# Minibinder mutations against a DUF6318 family protein

## Target and site

The target was a DUF6318 family protein from Helcobacillus massiliensis, or possibly one domain of it. Its site spanned a face of β-strands, the adjoining loops and neighbouring helices.

Target sequence: MDKSKLPPENRSLRAPDPKDYPGFYEETDEGEVATLHYFVDAMYYLEATGDPSAVNLVTDDSQCSACVEARDSAVEATSSGNYKSQRRAQILSTNYVRTDEEAGAYLEYTVTPGAVLTGDNAGQEIEGAQFATVSSATWSDGHWKLTAIASRRLDR

Starting binder, 85 residues: MDEKFPKAFVEAIAFVVSQGEEFEKNKNGLELLAKFFQEIIKQDLGINLPEDSAKFIVSQAKKAKKEGIKPAEEYKKDFSNPLKQ

Co-folded model of the target and the binder:
């Protein structure tokens, strides 16, 4: 990744590392939750840097159209020179949502306020928010990949 | 009895109709989504829907979709994808 194109404050950012997400490489419900948490952090990193590599790691492109749309929208924005400050998710709770046949990861988090750093709307503040999100995933290549995601904003 | 039950069911059905296309590809994906909505309202509003509400929500969402009934526009705003903000 060519960091010289980034806003100065974003040049020291590092992609989320799977090793910081306990259970990420385990075929378990905990691993599925870790993967959803990783995906959320990876998306905010992508907004700040234009680097989709972490999102790509945990996305099943053929099945998760919502993941693909969000990723590709952020890639388009950053390739057009529109970077945001690094926003950060703070986890409020995690859970598993189960049916007879499958489990899904549940994550509730707040995200810090931020700003648009470059582009047409540079200087625009971005409010903090609170979200719940759910995902389903498939085990492939030694880790989970998201196959579906849904969210609801909680602070409105 | 919580007077918010009918509104919670309407919102849950609308949520499943609006967000369920991707989840429908999984055998029990819509039920998973309905249970997700139940967890949200339990955690954040203290509303505990009756047992088996998820299956009812799914059946009503499938009926609405089959009949071509679309969620009201006011509900679509509440179901925004945080990853597109």
């Amino acid at each position: 990744m060519d960091k010289s194109k980034l806003p100065p404050e974003n040049r020291s950012l590092r992609a989320p590392d799977p090793k910081d997400y306990p259970g990420f490489y385990e075929e378990t419900d905990e691993g599925e939750v870790a993967t959803l948490h990783y995906f959320v952090d990876a998306m905010y990193y992508l907004e700040a840097t234009g680097d989709p590599s972490a999102v790509n790691l945990v996305t099943d492109d053929s099945q998760c159209s919502a993941c693909v749309e969000a990723r590709d929208s952020a890639v388009e924005a950053t390739s057009s020179g529109n970077y945001k400050s690094q926003r950060r998710a703070q986890i409020l709770s995690t859970n598993y949502v189960r049916t007879d046949e499958e489990a899904g990861a549940y994550l509730e988090y707040t995200v810090t306020p931020g700003a648009v750093l470059t582009g047409d709307n540079a200087g625009q503040e971005i409010e903090g928010a609170q979200f719940a999100t759910v995902s389903s995933a498939t085990w492939s290549d030694g880790h989970w990949k998201l196959t579906a995601i849904a969210s609801r904003r909680l602070d409105r | 009895m919580d007077e918010k039950f009918p509104k919670a069911f309407v919102e849950a059905i609308a949520f499943v109709v609006s967000q369920g296309e991707e989840f429908e590809k999984n055998k029990n994906g819509l039920e998973l989504l309905a249970k997700f909505f139940q967890e949200i309202i339990k955690q954040d509003l203290g509303i505990n829907l009756p047992e088996d509400s998820a299956k009812f929500i799914v059946s009503q969402a499938k009926k609405a979709k089959k009949e071509g009934i679309k969620p009201a526009e006011e509900y679509k705003k509440d179901f925004s994808n945080p990853l597109k903000q």

All structures and binding effects described here were computed, not measured. Binder helices 1 and 2 lay against the strands, while the C-terminal loop reached the target's helices. Each trial altered the running best and was compared with it, and every mutation refers to the binder.

## Helix 2 and the C-terminal loop

In trial 1, I40V/D44H in helix 2 was predicted to be helpful. Binder I40 had rested on target A132 and R152, whereas the smaller valine met target Y106. Binder D44 had sat near the like charge of target E108; histidine hydrogen-bonded to that glutamate and kept the contact with target L154. Binder F15 also gained target S151. Relief of charge repulsion was a plausible cause, although neither mutation was tested alone. Both were carried forward.

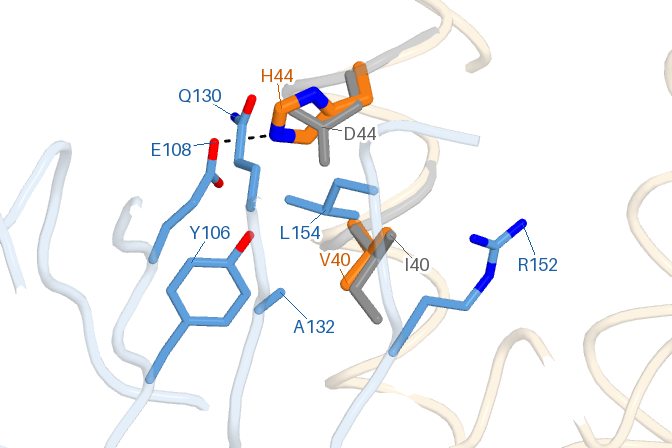
I40V/D44H near target Y106, E108, R152 and L154, with old side chains in gray, new ones in orange and target residues in blue. Throughout, dashed lines are the polar contacts of just the one model drawn; only those that persist from model to model count as bonds in the text.

Trial 2 placed K84L in the C-terminal loop and was predicted to be harmless. Leucine gave up the lysine's salt bridge with target E69 but still lay against target E69 and A70. The bridge apparently added little, and the running best was unchanged.

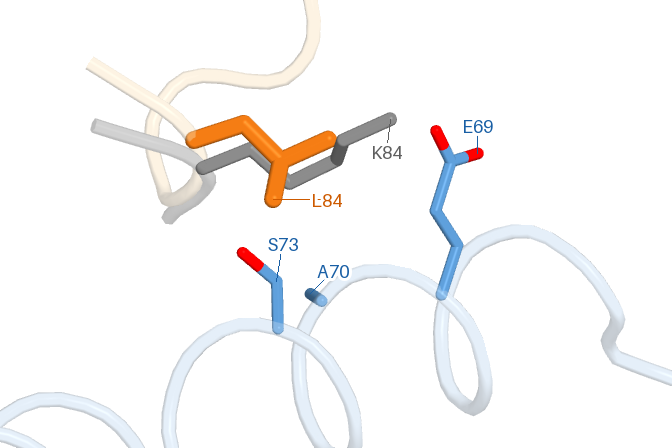
K84L beside target E69, A70 and S73.

The helix 2 pair K35E/F36L, in trial 3, was predicted to be harmful. Position 35 reversed its charge and moved from target R98 to V97. Binder F36 had covered target Y106, A132, T133 and V134; leucine kept only V134, touching V97 and G104 instead. Binder H44 also lost target E108. Loss of the broad aromatic surface may have mattered, but the charge reversal could have contributed. The pair was discarded.

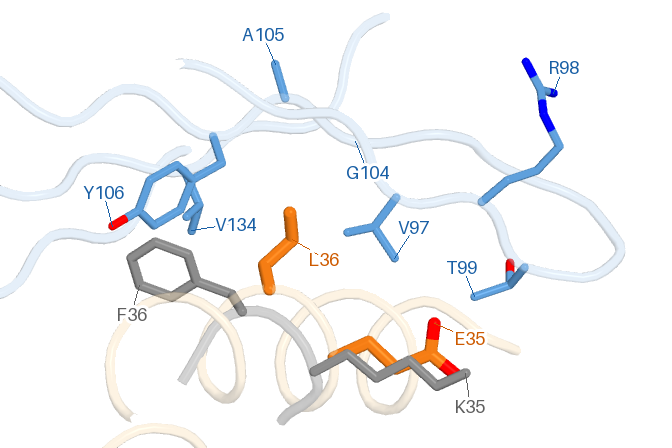
K35E/F36L near target V97, R98, G104, Y106 and V134.

F36I alone, in trial 4, was predicted to be very harmful and was dropped. Isoleucine retained target Y106 and V134 but exchanged A132 and T133 for V97 and G104. Binder N28 and E31 both came away from target T99. As with leucine, an aliphatic side chain seemed unable to replace the flat ring on these strands.

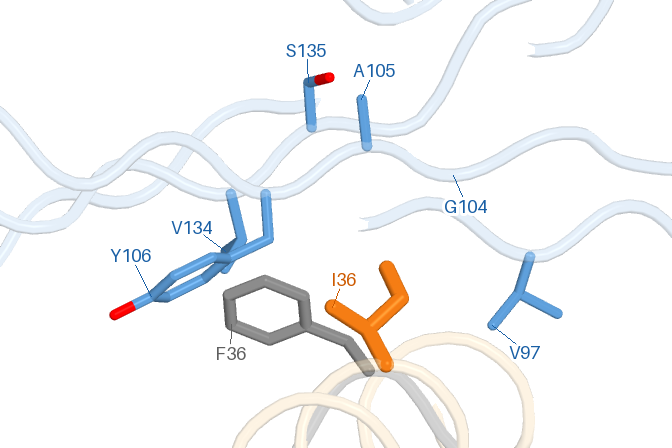
F36I near target V97, G104, Y106 and V134, with the old binder overlaid on the new pose.

In trial 5, E31D in helix 2 was predicted to be strongly harmful. The glutamate had leaned on target T99, and with aspartate the binder could no longer be placed reliably. Shorter reach or aspartate's weaker helix preference might have been responsible, but that one contact did not explain so large an effect. E31 stayed.

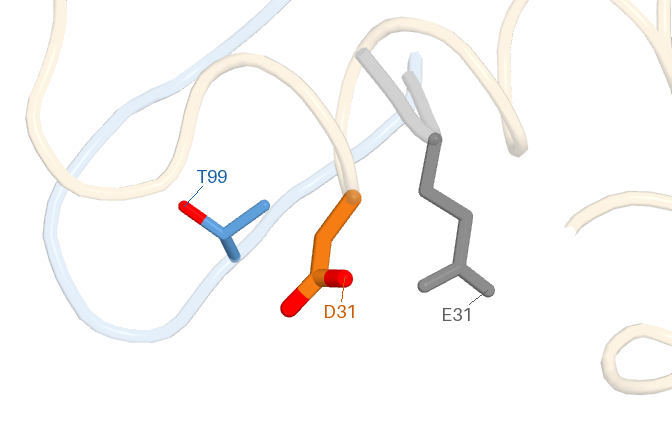
E31D beside target T99.

## Around target R152

Trial 6 combined Q43L in helix 2 with K77M in helix 4 and was predicted to be harmful. Both original residues had only grazed the target. Leucine now settled on target Y106 and methionine on target R152, but binder E11 lost its salt bridge with R152 and binder H44 its hydrogen bond to target E108. The added nonpolar contacts may not have repaid those losses. Neither mutation could be blamed separately, and neither was kept.

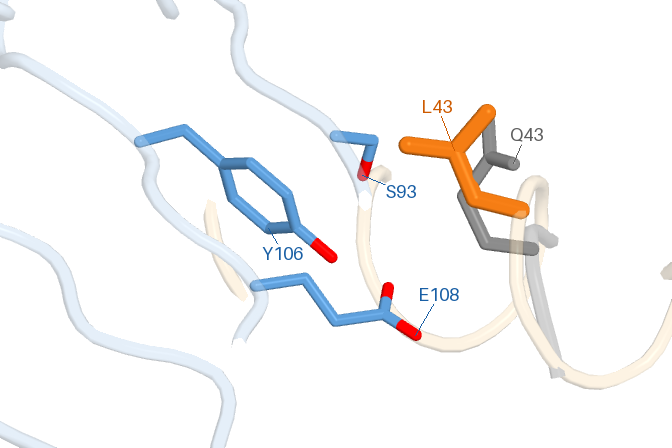
Q43L near target S93, Y106 and E108.

D78Q, in helix 4, was predicted to be harmless in trial 7. Aspartate had lain against target R152. Glutamine hydrogen-bonded to it and to the backbone of target R156, while the backbone-to-backbone bond with target R153 persisted. The new bonds perhaps only offset the loss of a negative charge among arginines. The running best retained D78.

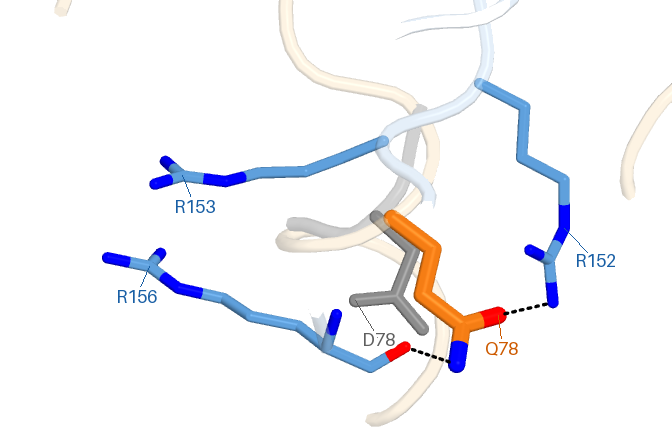
D78Q among target R152, R153 and R156.

Trial 8, E11A in helix 1, was predicted to be harmful and was not adopted. Alanine removed the salt bridge with target R152 and made no lasting contact of its own. Binder F15 also left target S151, and binder D78 lost its backbone bond to target R153. The result suggested that an acid paired with this arginine helped secure the interface.

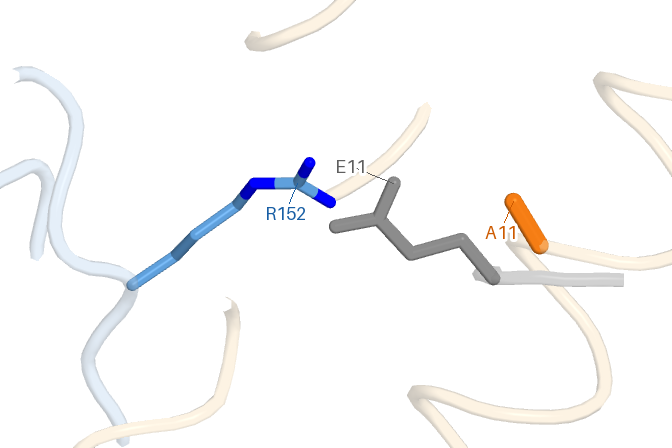
E11A opposite target R152.

## Helix 4 and the C-terminal loop

In trial 9, the charge reversal K84E was predicted to be harmless. Glutamate kept neither the bridge to target E69 nor the contact with target A70. Together with the leucine variant, this implied that binder position 84 contributed little. Lysine remained.

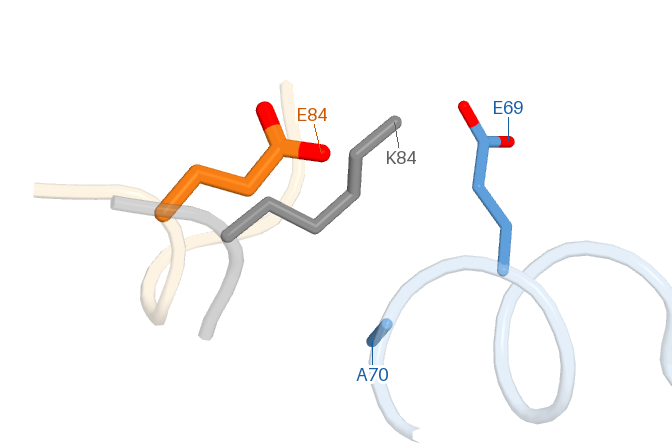
K84E near target E69 and A70.

F79M in helix 4, tested in trial 10, was likewise predicted to be harmless. The ring had rested against target R152, whereas methionine found no steady partner, and binder D78 lost its backbone bond to target R153. Neither interaction appeared essential, and the running best stood.

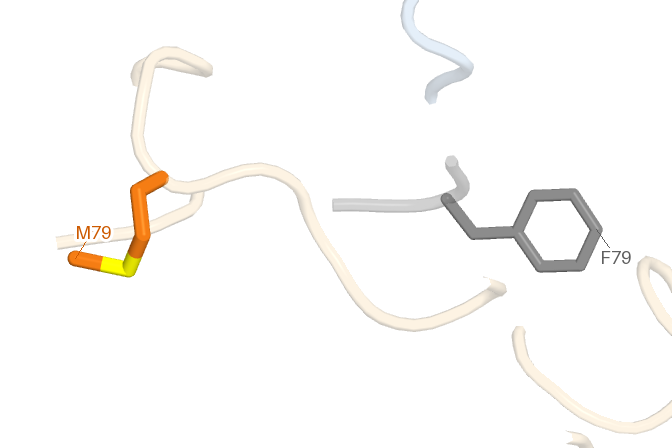
F79M, with the old binder overlaid on the new pose and no target residue near enough to draw.

Trial 11 changed the terminal residue, Q85E, and was predicted to be harmless. A backbone hydrogen bond to the target's K84 gave way to salt bridges with target R153 and R156. Exposed pairs at a mobile chain end often yield little net benefit, which may have applied here. The mutation was not retained.

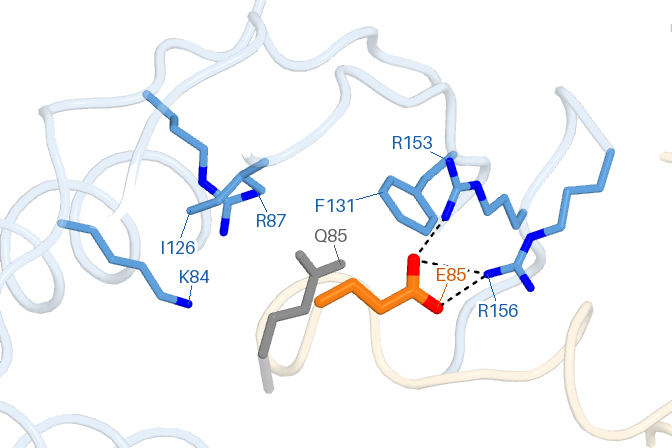
Q85E near target K84, R87, R153 and R156.

For trial 12, F79L was predicted to be harmless. Leucine only brushed target S151 and R152, where phenylalanine had pressed against the arginine. Binder F15 lost target S151, and binder E22 rearranged its contacts. This again suggested that the ring was dispensable, although F79 remained in the running best.

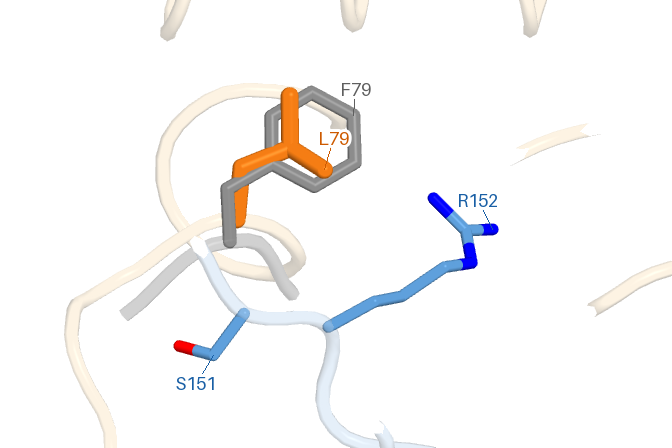
F79L beside target S151 and R152.

L83F, in the C-terminal loop, was predicted to be helpful in trial 13. Leucine had contacted target F39, M43 and Y44. Phenylalanine kept all three and extended to target V40 and A70. The larger ring probably filled this hydrophobic patch between the target's helices more completely, and it joined the running best.

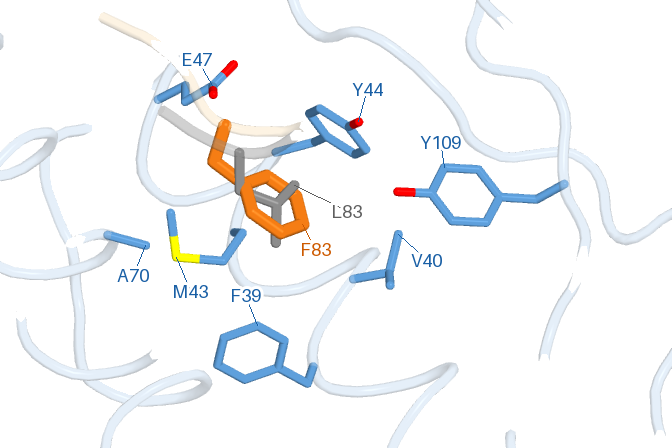
L83F against target F39, V40, M43, Y44 and A70.

## Helix 1 and the start of helix 2

In trial 14, E22D in helix 1 was predicted to be helpful. Both acids hydrogen-bonded to the side chain of target S65 and to the backbone of target S65 and A66, where a helix begins. Both touched target C64 and A148, while packing shifted from A66 to S65. Since the contacts changed so little, the cause was uncertain; the shorter acid may have capped the helix with less loss of flexibility. D22 was carried forward.

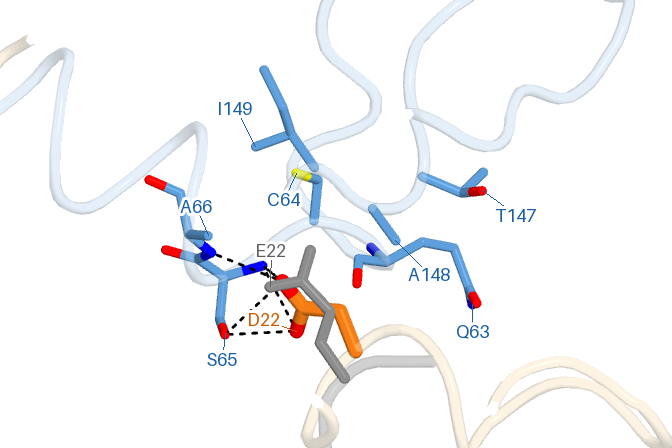
E22D near target C64, S65, A66 and A148.

Trial 15, L33E in helix 2, was predicted to be severely harmful. Leucine had made only slight contact with target V134 and A150, yet glutamate left the complex without a dependable pose. A charge in these nonpolar surroundings may have disrupted the interface or the binder's own core. L33 was kept.

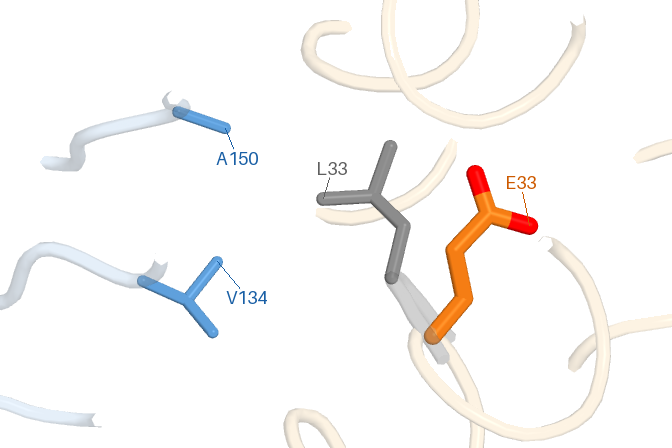
L33E near target V134 and A150.

N28D, in the loop before helix 2, was predicted to be harmless in trial 16. Asparagine had touched target T99. Aspartate added a hydrogen bond to it, another to the backbone of target E101, and contacts with target E101 and E102. Repulsion from this acidic loop may have cancelled those gains, and the running best did not change.

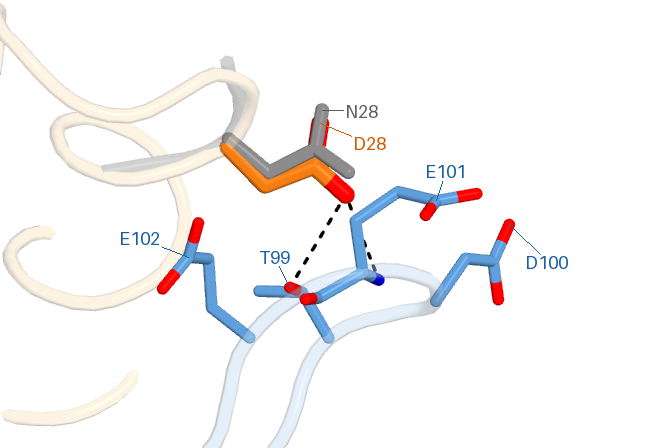
N28D beside target T99, D100, E101 and E102.

## The resulting design

The overall best carried E22D/I40V/D44H/L83F. It was predicted to be far better than the starting design, and its interface was modelled with confidence.

Final sequence: MDEKFPKAFVEAIAFVVSQGEDFEKNKNGLELLAKFFQEVIKQHLGINLPEDSAKFIVSQAKKAKKEGIKPAEEYKKDFSNPFKQ

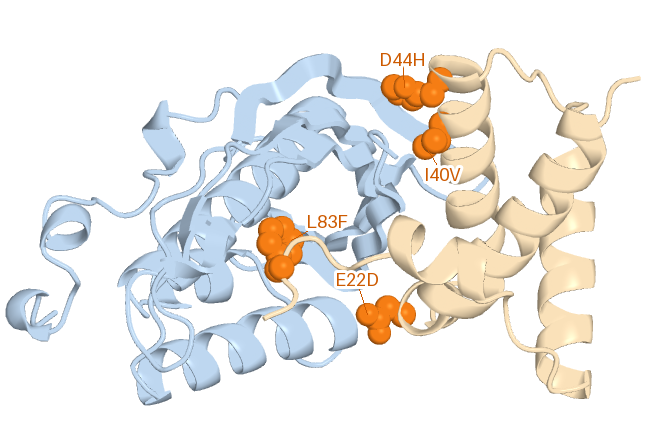
The whole final complex, with the target in pale blue, the binder in pale orange and side chains differing from the start as orange spheres.

## What the target wants from a binder

The predictions favored aromatic rings at two binder positions: F36 over target Y106 and A132 to V134, and F83 in the patch around target F39, M43 and Y44. They also favored an acid at binder position 11 facing target R152, and a short acid at position 22 against target S65 and A66. Binder V40 and H44 were favored as a pair, contacting target Y106 and E108 respectively. Binder F23 lay on target V134 and A148 to A150 but was never varied.

The computed outcomes argued against an aliphatic residue at binder position 36, shortening E31 to aspartate, putting glutamate in place of L33, and the Q43L/K77M combination. Binder positions 28, 78, 79, 84 and 85 tolerated the substitutions tried, but extra hydrogen bonds or salt bridges there brought no predicted gain.